# Design review: a minibinder for ribosomal RNA large subunit methyltransferase E

The target was ribosomal RNA large subunit methyltransferase E.

Target sequence: MPSRSKSSQRWLKEHFADPFVKKAQAEGMRSRAAYKLEELLQRDRLLKPGMVVVDLGAAPGGWSQQVRKSMGASGRVVALDILEMPPLAGVEFLHGDFREQAVLSEFEAMLGDVPVDLVLSDMAPNKSGMDAVDQPRMMHLAELAMEFADTHLKVGGAFLIKLFQGVGSDDYIRELRRRYEKVTIRKPAASRKRSAEVYVLGQGKRAQIK

Starting binder sequence: GEEDLTPDERAYYRGRSRRDALEEELLDTVDDLLLNTGHALKSIENGDDPKDVIVWVRLVIMYADFAIILLEELAQ

Structure prediction before any mutation:
Amino acid sequence: MPSRSKSSQRWLKEHFADPFVKKAQAEGMRSRAAYKLEELLQRDRLLKPGMVVVDLGAAPGGWSQQVRKSMGASGRVVALDILEMPPLAGVEFLHGDFREQAVLSEFEAMLGDVPVDLVLSDMAPNKSGMDAVDQPRMMHLAELAMEFADTHLKVGGAFLIKLFQGVGSDDYIRELRRRYEKVTIRKPAASRKRSAEVYVLGQGKRAQIK
Amino acid sequence: GEEDLTPDERAYYRGRSRRDALEEELLDTVDDLLLNTGHALKSIENGDDPKDVIVWVRLVIMYADFAIILLEELAQ
Repeated sequence: MPSRSKSSQRWLKEHFADPFVKKAQAEGMRSRAAYKLEELLQRDRLLKPGMVVVDLGAAPGGWSQQVRKSMGASGRVVALDILEMPPLAGVEFLHGDFREQAVLSEFEAMLGDVPVDLVLSDMAPNKSGMDAVDQPRMMHLAELAMEFADTHLKVGGAFLIKLFQGVGSDDYIRELRRRYEKVTIRKPAASRKRSAEVYVLGQGKRAQIK
Repeated sequence: GEEDLTPDERAYYRGRSRRDALEEELLDTVDDLLLNTGHALKSIENGDDPKDVIVWVRLVIMYADFAIILLEELAQ
């Protein structure tokens, strides 16, 4: 084979050297993101049996699948996505656009009047994914997720959200520090080294917002 | 309390070039395309209801569409 450019060769080496892709394929996981979450759940000890966990932006279900596996048979996993996904045993799912008030109301009714232990968010603004590079729309969804957590997450609970650095993300993280006792930026080992994604974890939701 | 930046925080604030970010997001997208194509195939092989297979195929289409968007951005 003729020699490839340095950039092309680096892409190939990096992809084939990624042990989480091979593991995900062998285990039948729904997305690579499941292993990223697994690392965070273990590192930060976010789950206990019996918790109520909300998964915003759930499809294709990798995060929900991992939470259900880690929590065992107890507790609830309540998920929402603008994309449909095949059912997961032990996961309650609503197919709808979180930006629509009617969908939010339906999701809240499905969740019920229960304190939530952990809110996870990996929402994207668009069915086609076209808005993955649209920072204002991504930050708007992130704000909605924070407001959802403010309303439904118990005092002392945790909020984990995937973000990309850009306009508004620093202010967002600053606001999380006002609402949570501890805010940590995480880059899981399963993320590609040069990926722009980060995970922001708020732990110890404060009792009152002034 | 006052916090020094962790290595992850320093990486976050350094940022990344837009091109590097797009290339890495493209690789993640193609990985999920491959994984969900595999789920569609397994669903077909198991004889699952075609309505369930369609959901997997729609996810594959979504990842393919997003990969095209990322490639168009990289081509500019």

All structures and binding effects described here were computed, and would need experiments to confirm them.

## 1. D52I

D52I was predicted to be advantageous, and the mutant became the baseline. In binder helix 3, Asp52 had no lasting target contact, whereas Ile52 rested against target Pro87. A nonpolar side chain probably suited the proline ring better than a carboxylate.

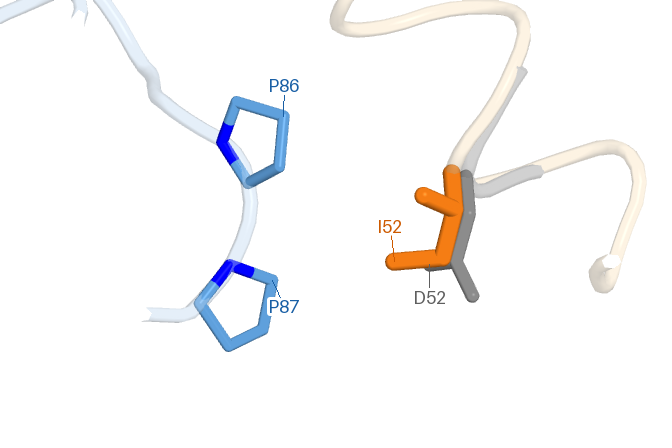
D52I near target Pro86 and Pro87, with the old side chain gray, the new one orange and target residues blue. Dashes in these pictures mark polar contacts in a single prediction; the description keeps to bonds found in a majority of the models.

## 2. Y12E and L59F

Y12E with L59F was predicted to be severely damaging and was dropped. In binder helix 1, Tyr12 had contacted target Ile173, Ile185 and Val198 and hydrogen-bonded to Ser169 and Asp170. Glu12 only grazed target Lys193, and the binder shifted. In helix 3, Phe59 kept target Pro60 and added Ala59 and Leu83. Losing the tyrosine seemed the likelier cause, though neither replacement was tested alone.

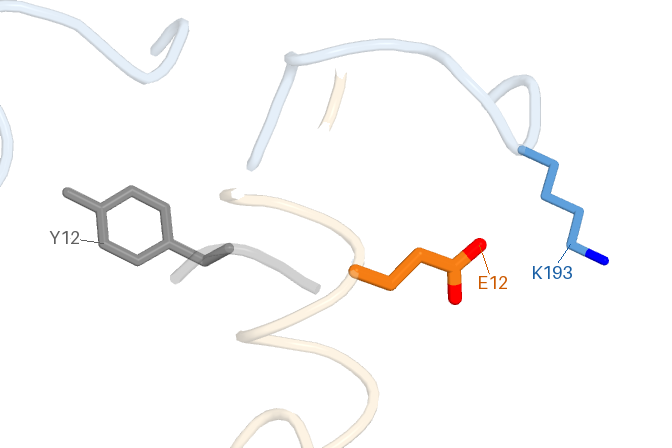
Y12E near target Lys193, with the old binder overlaid on the new pose.

## 3. D31N and W56L

Predicted binding was much weaker with D31N and W56L, so the baseline stood. In binder helix 2, Asn31 hydrogen-bonded to target His15 but lacked the aspartate's salt bridges to Arg32 and Arg192. Binder Leu56 kept target Pro86 but lost the tryptophan's contact with Arg30. The two effects could not be separated.

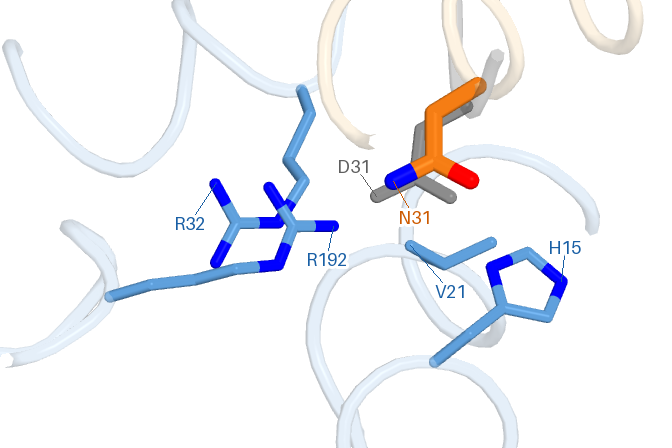
D31N among target His15, Val21, Arg32 and Arg192.

## 4. E24Y and E25Y

E24Y with E25Y was expected to hurt and was not kept. These helix 2 glutamates had formed salt bridges with target Arg194 and Lys127, respectively. Both tyrosines still reached the target, but those bridges disappeared, as did others from binder Arg18 and Asp20. Added bulk or the combined loss of charge pairs may have been responsible.

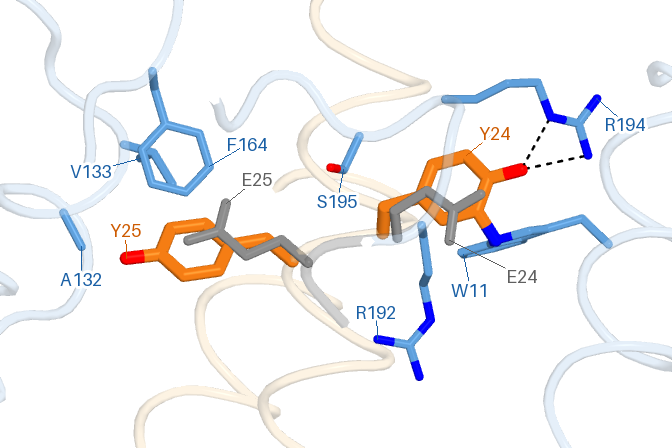
E24Y and E25Y with target Ala132, Phe164, Arg192, Arg194 and Ser195.

## 5. F66Q and E73A

F66Q with E73A was expected to help, and both entered the baseline. In binder helix 3, Phe66 had only brushed target Lys127, while Gln66 hydrogen-bonded to its backbone and also met Asn126. Binder Ala73 preserved the contact with target Gly129. An amide plausibly suited this polar loop, although its contribution was not isolated.

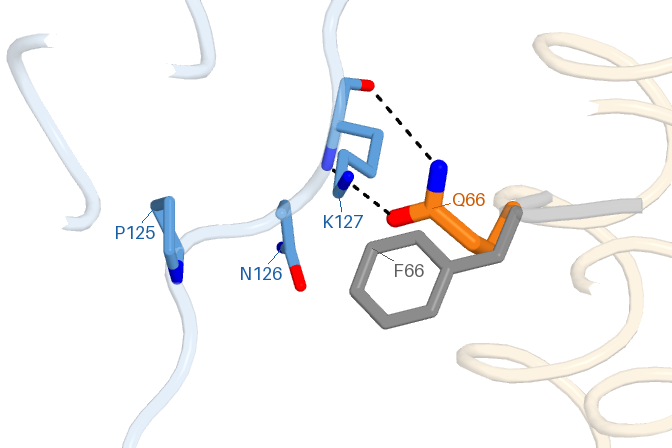
F66Q beside target Pro125, Asn126 and Lys127.

## 6. M62I

M62I left predicted binding about the same and was not adopted. Either helix 3 side chain lay against target Leu83, suggesting that this nonpolar contact accepted different shapes.

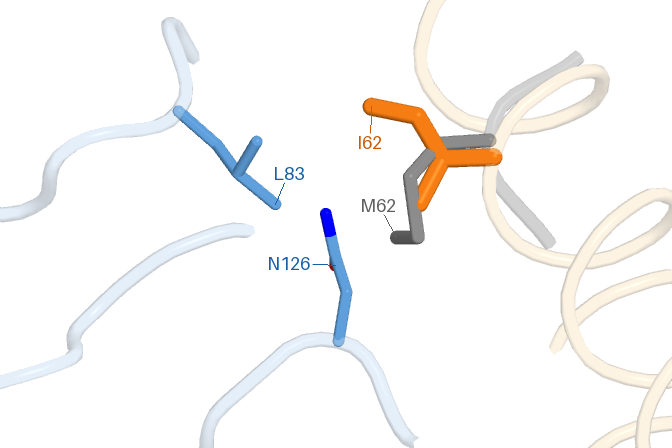
M62I near target Leu83 and Asn126.

## 7. D31V and I69M

D31V with I69M was predicted to be tolerated, leaving the baseline unchanged. Binder Val31 touched target Val21 and Arg32, giving up the salt bridge to Arg192 but also removing a negative charge near Asp18. Binder Met69 spread from target Ser128 to Lys127 and Gly129. Gains and losses may have cancelled.

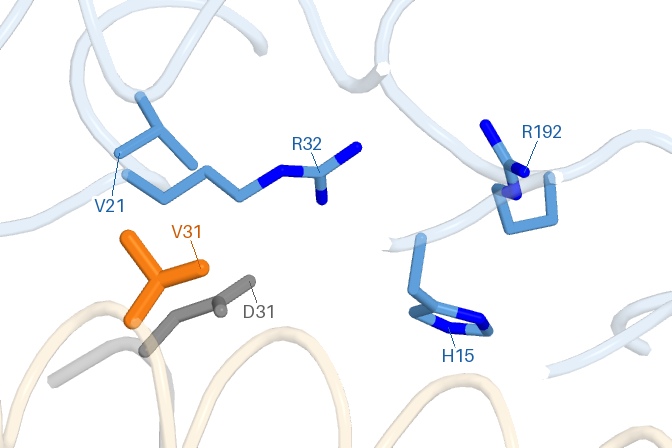
D31V among target His15, Val21, Arg32 and Arg192.

## 8. R16T

Predicted binding was stronger with R16T, which was carried forward. In the loop after binder helix 1, Arg16 had placed a positive charge near target Lys187. Thr16 hydrogen-bonded to the backbone of target Arg194 instead of Ser195, and touched Ala196. It probably relieved repulsion while keeping hold of the target loop.

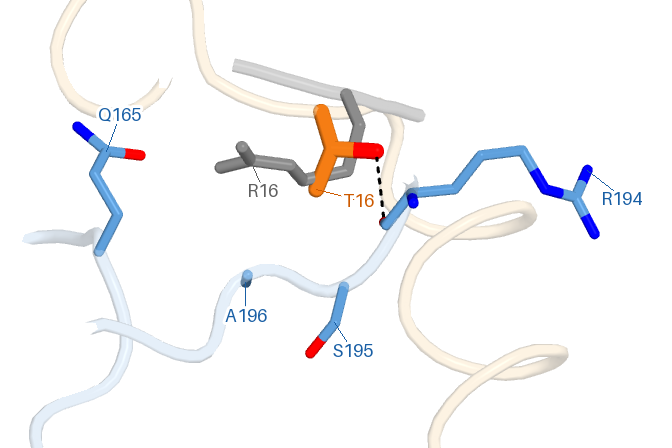
R16T with target Gln165, Arg194, Ser195 and Ala196.

## 9. D32Y and H39A

D32Y with H39A was expected to hurt badly and was discarded. In binder helix 2, Asp32 had hydrogen-bonded to target Ser31, and binder His39 to the backbone of target Met29. Tyr32 scarcely reached target Ala33, and binder Ala39 had no stable partner. Either loss, or the tyrosine's bulk, could have contributed.

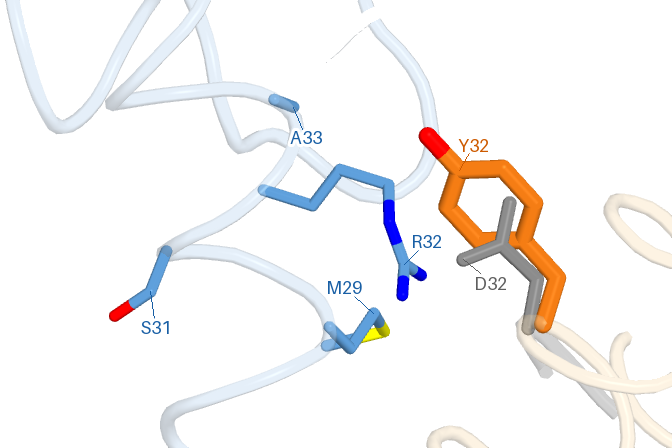
D32Y near target Met29, Ser31, Arg32 and Ala33.

## 10. E24D

E24D was predicted to be neutral, and the baseline stayed. Binder Asp24 retained the salt bridge to target Arg194 and added hydrogen bonds to Trp11 and the backbone of Arg194 and Ser195. The contacts did not explain why these brought no gain.

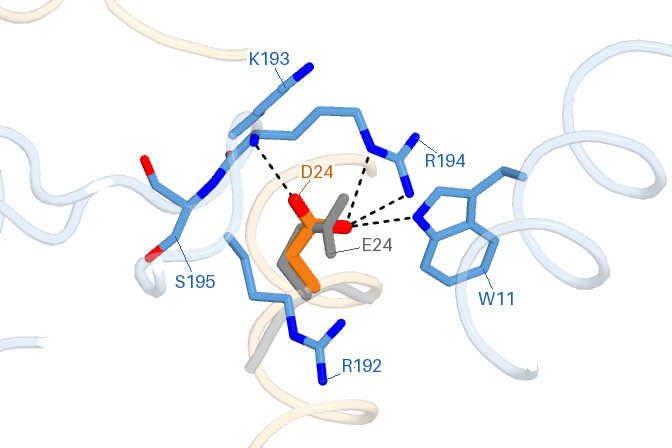
E24D with target Trp11 and Arg192 through Ser195.

## 11. V55I

V55I was expected neither to help nor to hurt and was not retained. The larger helix 3 side chain met the same target residues, Glu84, Met85 and Pro86, and found no new partner.

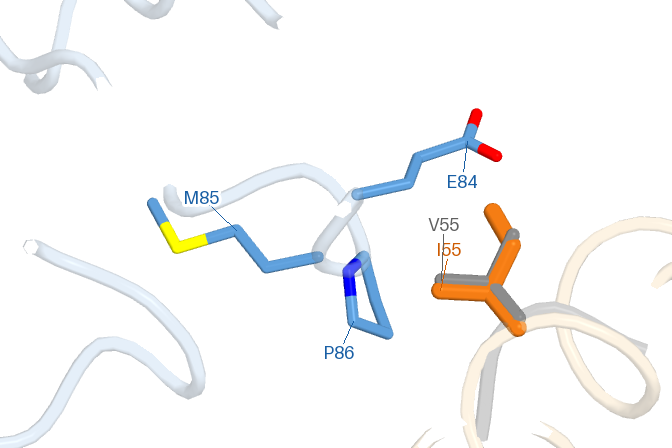
V55I beside target Glu84, Met85 and Pro86.

## 12. D31L and H39E

D31L with H39E was predicted to be tolerated but did not displace the baseline. Binder Leu31, like valine earlier, contacted target Val21 and Arg32 without a salt bridge. Binder Glu39 lost the hydrogen bond to target Met29 and only skimmed Gly28. This hinted that W56L and D32Y had mattered more than their partners in mutants 3 and 9, without proving it.

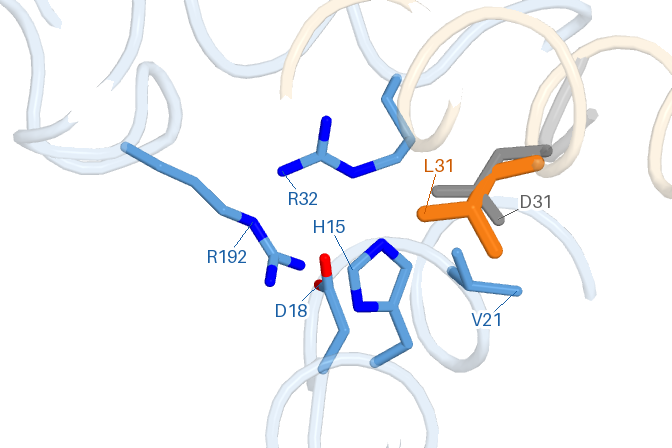
D31L among target His15, Asp18, Val21, Arg32 and Arg192.

## 13. E24A and L35I

E24A with L35I was predicted to be advantageous and became the baseline. In helix 2, binder Ala24 stayed against target Arg192 and Ser195 but lost the salt bridge to Arg194. Binder Ile35 kept target Ala24 and Ser31, exchanging Gln25 for Val21 and Arg30. Its branching may have fitted that surface better, but the gain could be assigned only to the pair.

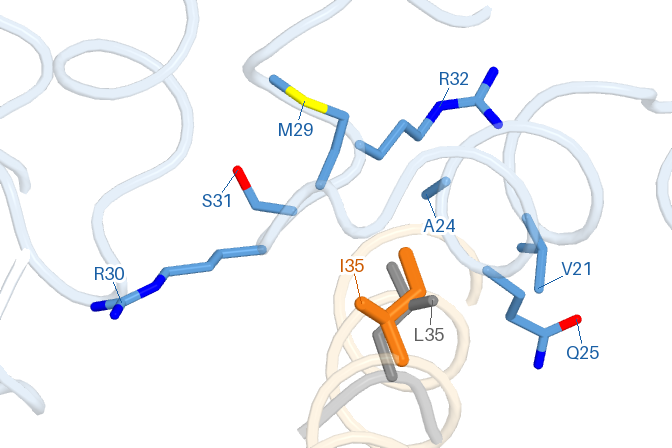
L35I with target Val21, Ala24, Gln25, Arg30 and Ser31.

## 14. R19M and L34Q

Predicted binding was essentially unchanged by R19M with L34Q, and neither was kept. In binder helix 2, position 19 made no persistent contact before or after. Binder Gln34 met target Val21 where leucine had grazed Gln25, apparently a minor exchange.

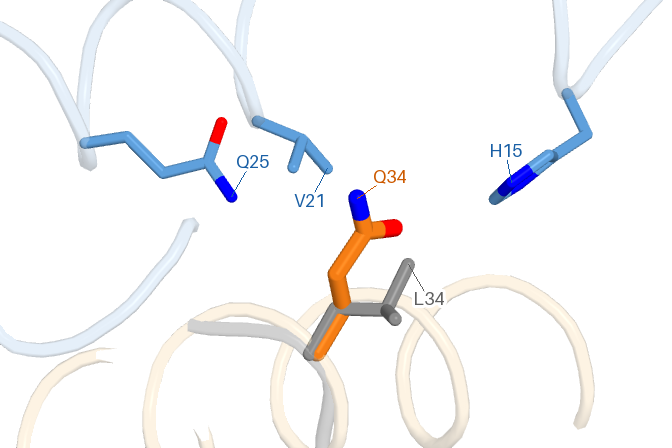
L34Q near target His15, Val21 and Gln25.

## 15. L27Y and I52W

L27Y with I52W was predicted to be tolerated, and the baseline held. Binder Tyr27 added target Trp11 to His15 and Arg192, while binder Trp52 covered target Pro86 as well as Pro87. The rings reached more surface with no evident joint benefit.

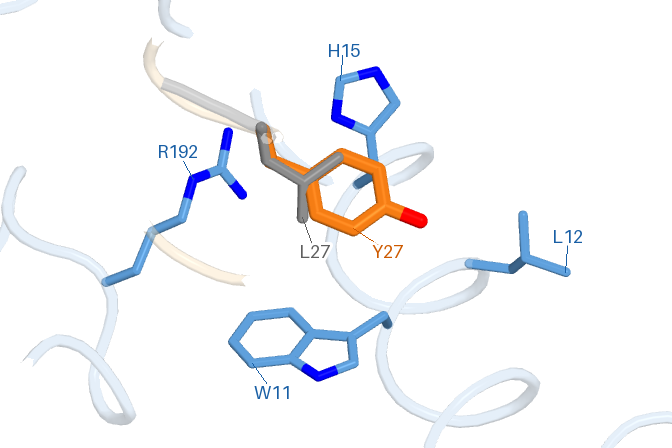
L27Y with target Trp11, Leu12, His15 and Arg192.

## 16. N36L and M62L

N36L with M62L was expected to make little difference and was left out. Binder Leu36 stayed beside target Pro60 but could not make the asparagine's hydrogen bond to the Arg30 backbone. Binder Leu62 contacted target Leu83, as methionine and isoleucine had.

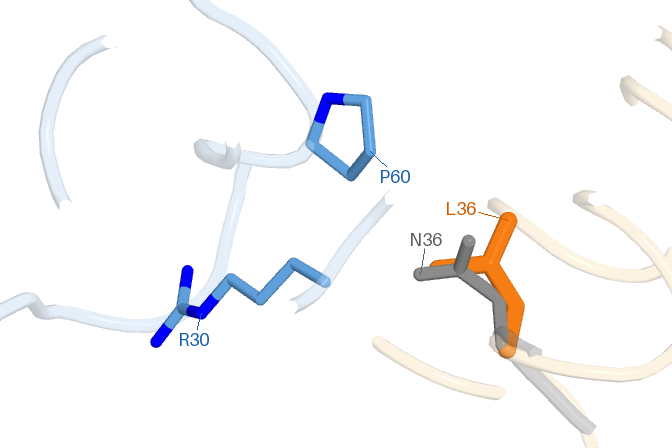
N36L near target Arg30 and Pro60.

## 17. N36S and Y63N

N36S with Y63N left predicted binding about level and was not carried forward. Binder Ser36 lost target Arg30 and Pro60, and binder Asn63 lost the tyrosine's marginal contact with Pro60. The hydrogen bond from binder Asn36 again appeared dispensable.

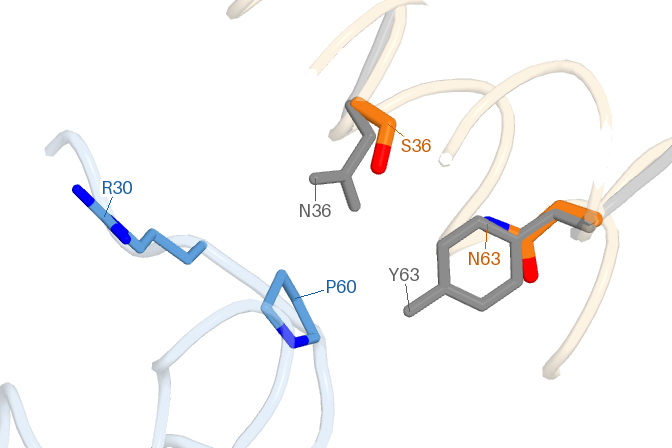
N36S and Y63N near target Arg30 and Pro60.

## The final design and what the predictions favored

Mutant 13 was the best overall, carrying R16T, E24A, L35I, D52I, F66Q and E73A. Its predicted binding was far stronger than the starting binder's, and its interface was modelled with confidence.

Final sequence: GEEDLTPDERAYYRGTSRRDALEAELLDTVDDLLINTGHALKSIENGDDPKIVIVWVRLVIMYADQAIILLEALAQ

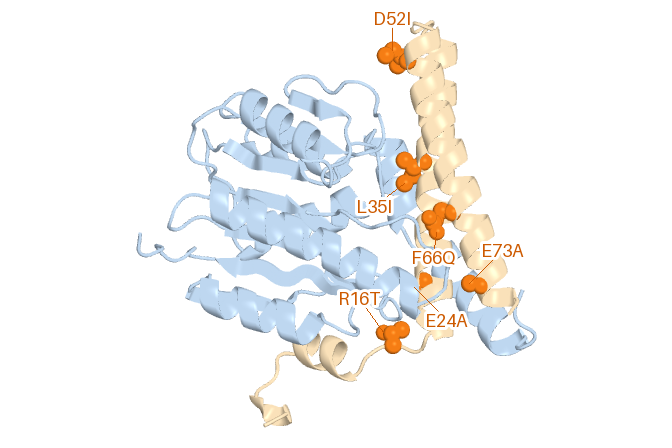
The final complex, with the target pale blue, the binder pale orange and side chains that differ from the start as orange spheres.

In binder helix 1, the predictions favored keeping Tyr12, whose ring and hydroxyl suited the mixed surface of target Ile173, Ile185, Val198, Ser169 and Asp170. At binder position 16, they preferred small, neutral threonine to arginine beside the target's basic loop.

Along helix 2, the favored binder held Asp28 against target Arg32, Lys36 and Arg192, though that aspartate was never varied. It also kept Asp32 by target Ser31 and combined a small side chain at 24 with isoleucine at 35. Along helix 3, the predictions favored nonpolar Ile52 at target Pro87, Trp56 between target Arg30 and Pro86, and polar Gln66 paired with small Ala73 along the target's 126–129 loop. Binder positions 31, 36, 55 and 62 accepted aliphatic alternatives without gain.

The predictions argued most against glutamate at binder position 12, tyrosine at 32 and leucine at 56, each inferred from a double mutant, and also against paired tyrosines at 24 and 25. Extra contacts alone did not reliably strengthen predicted binding.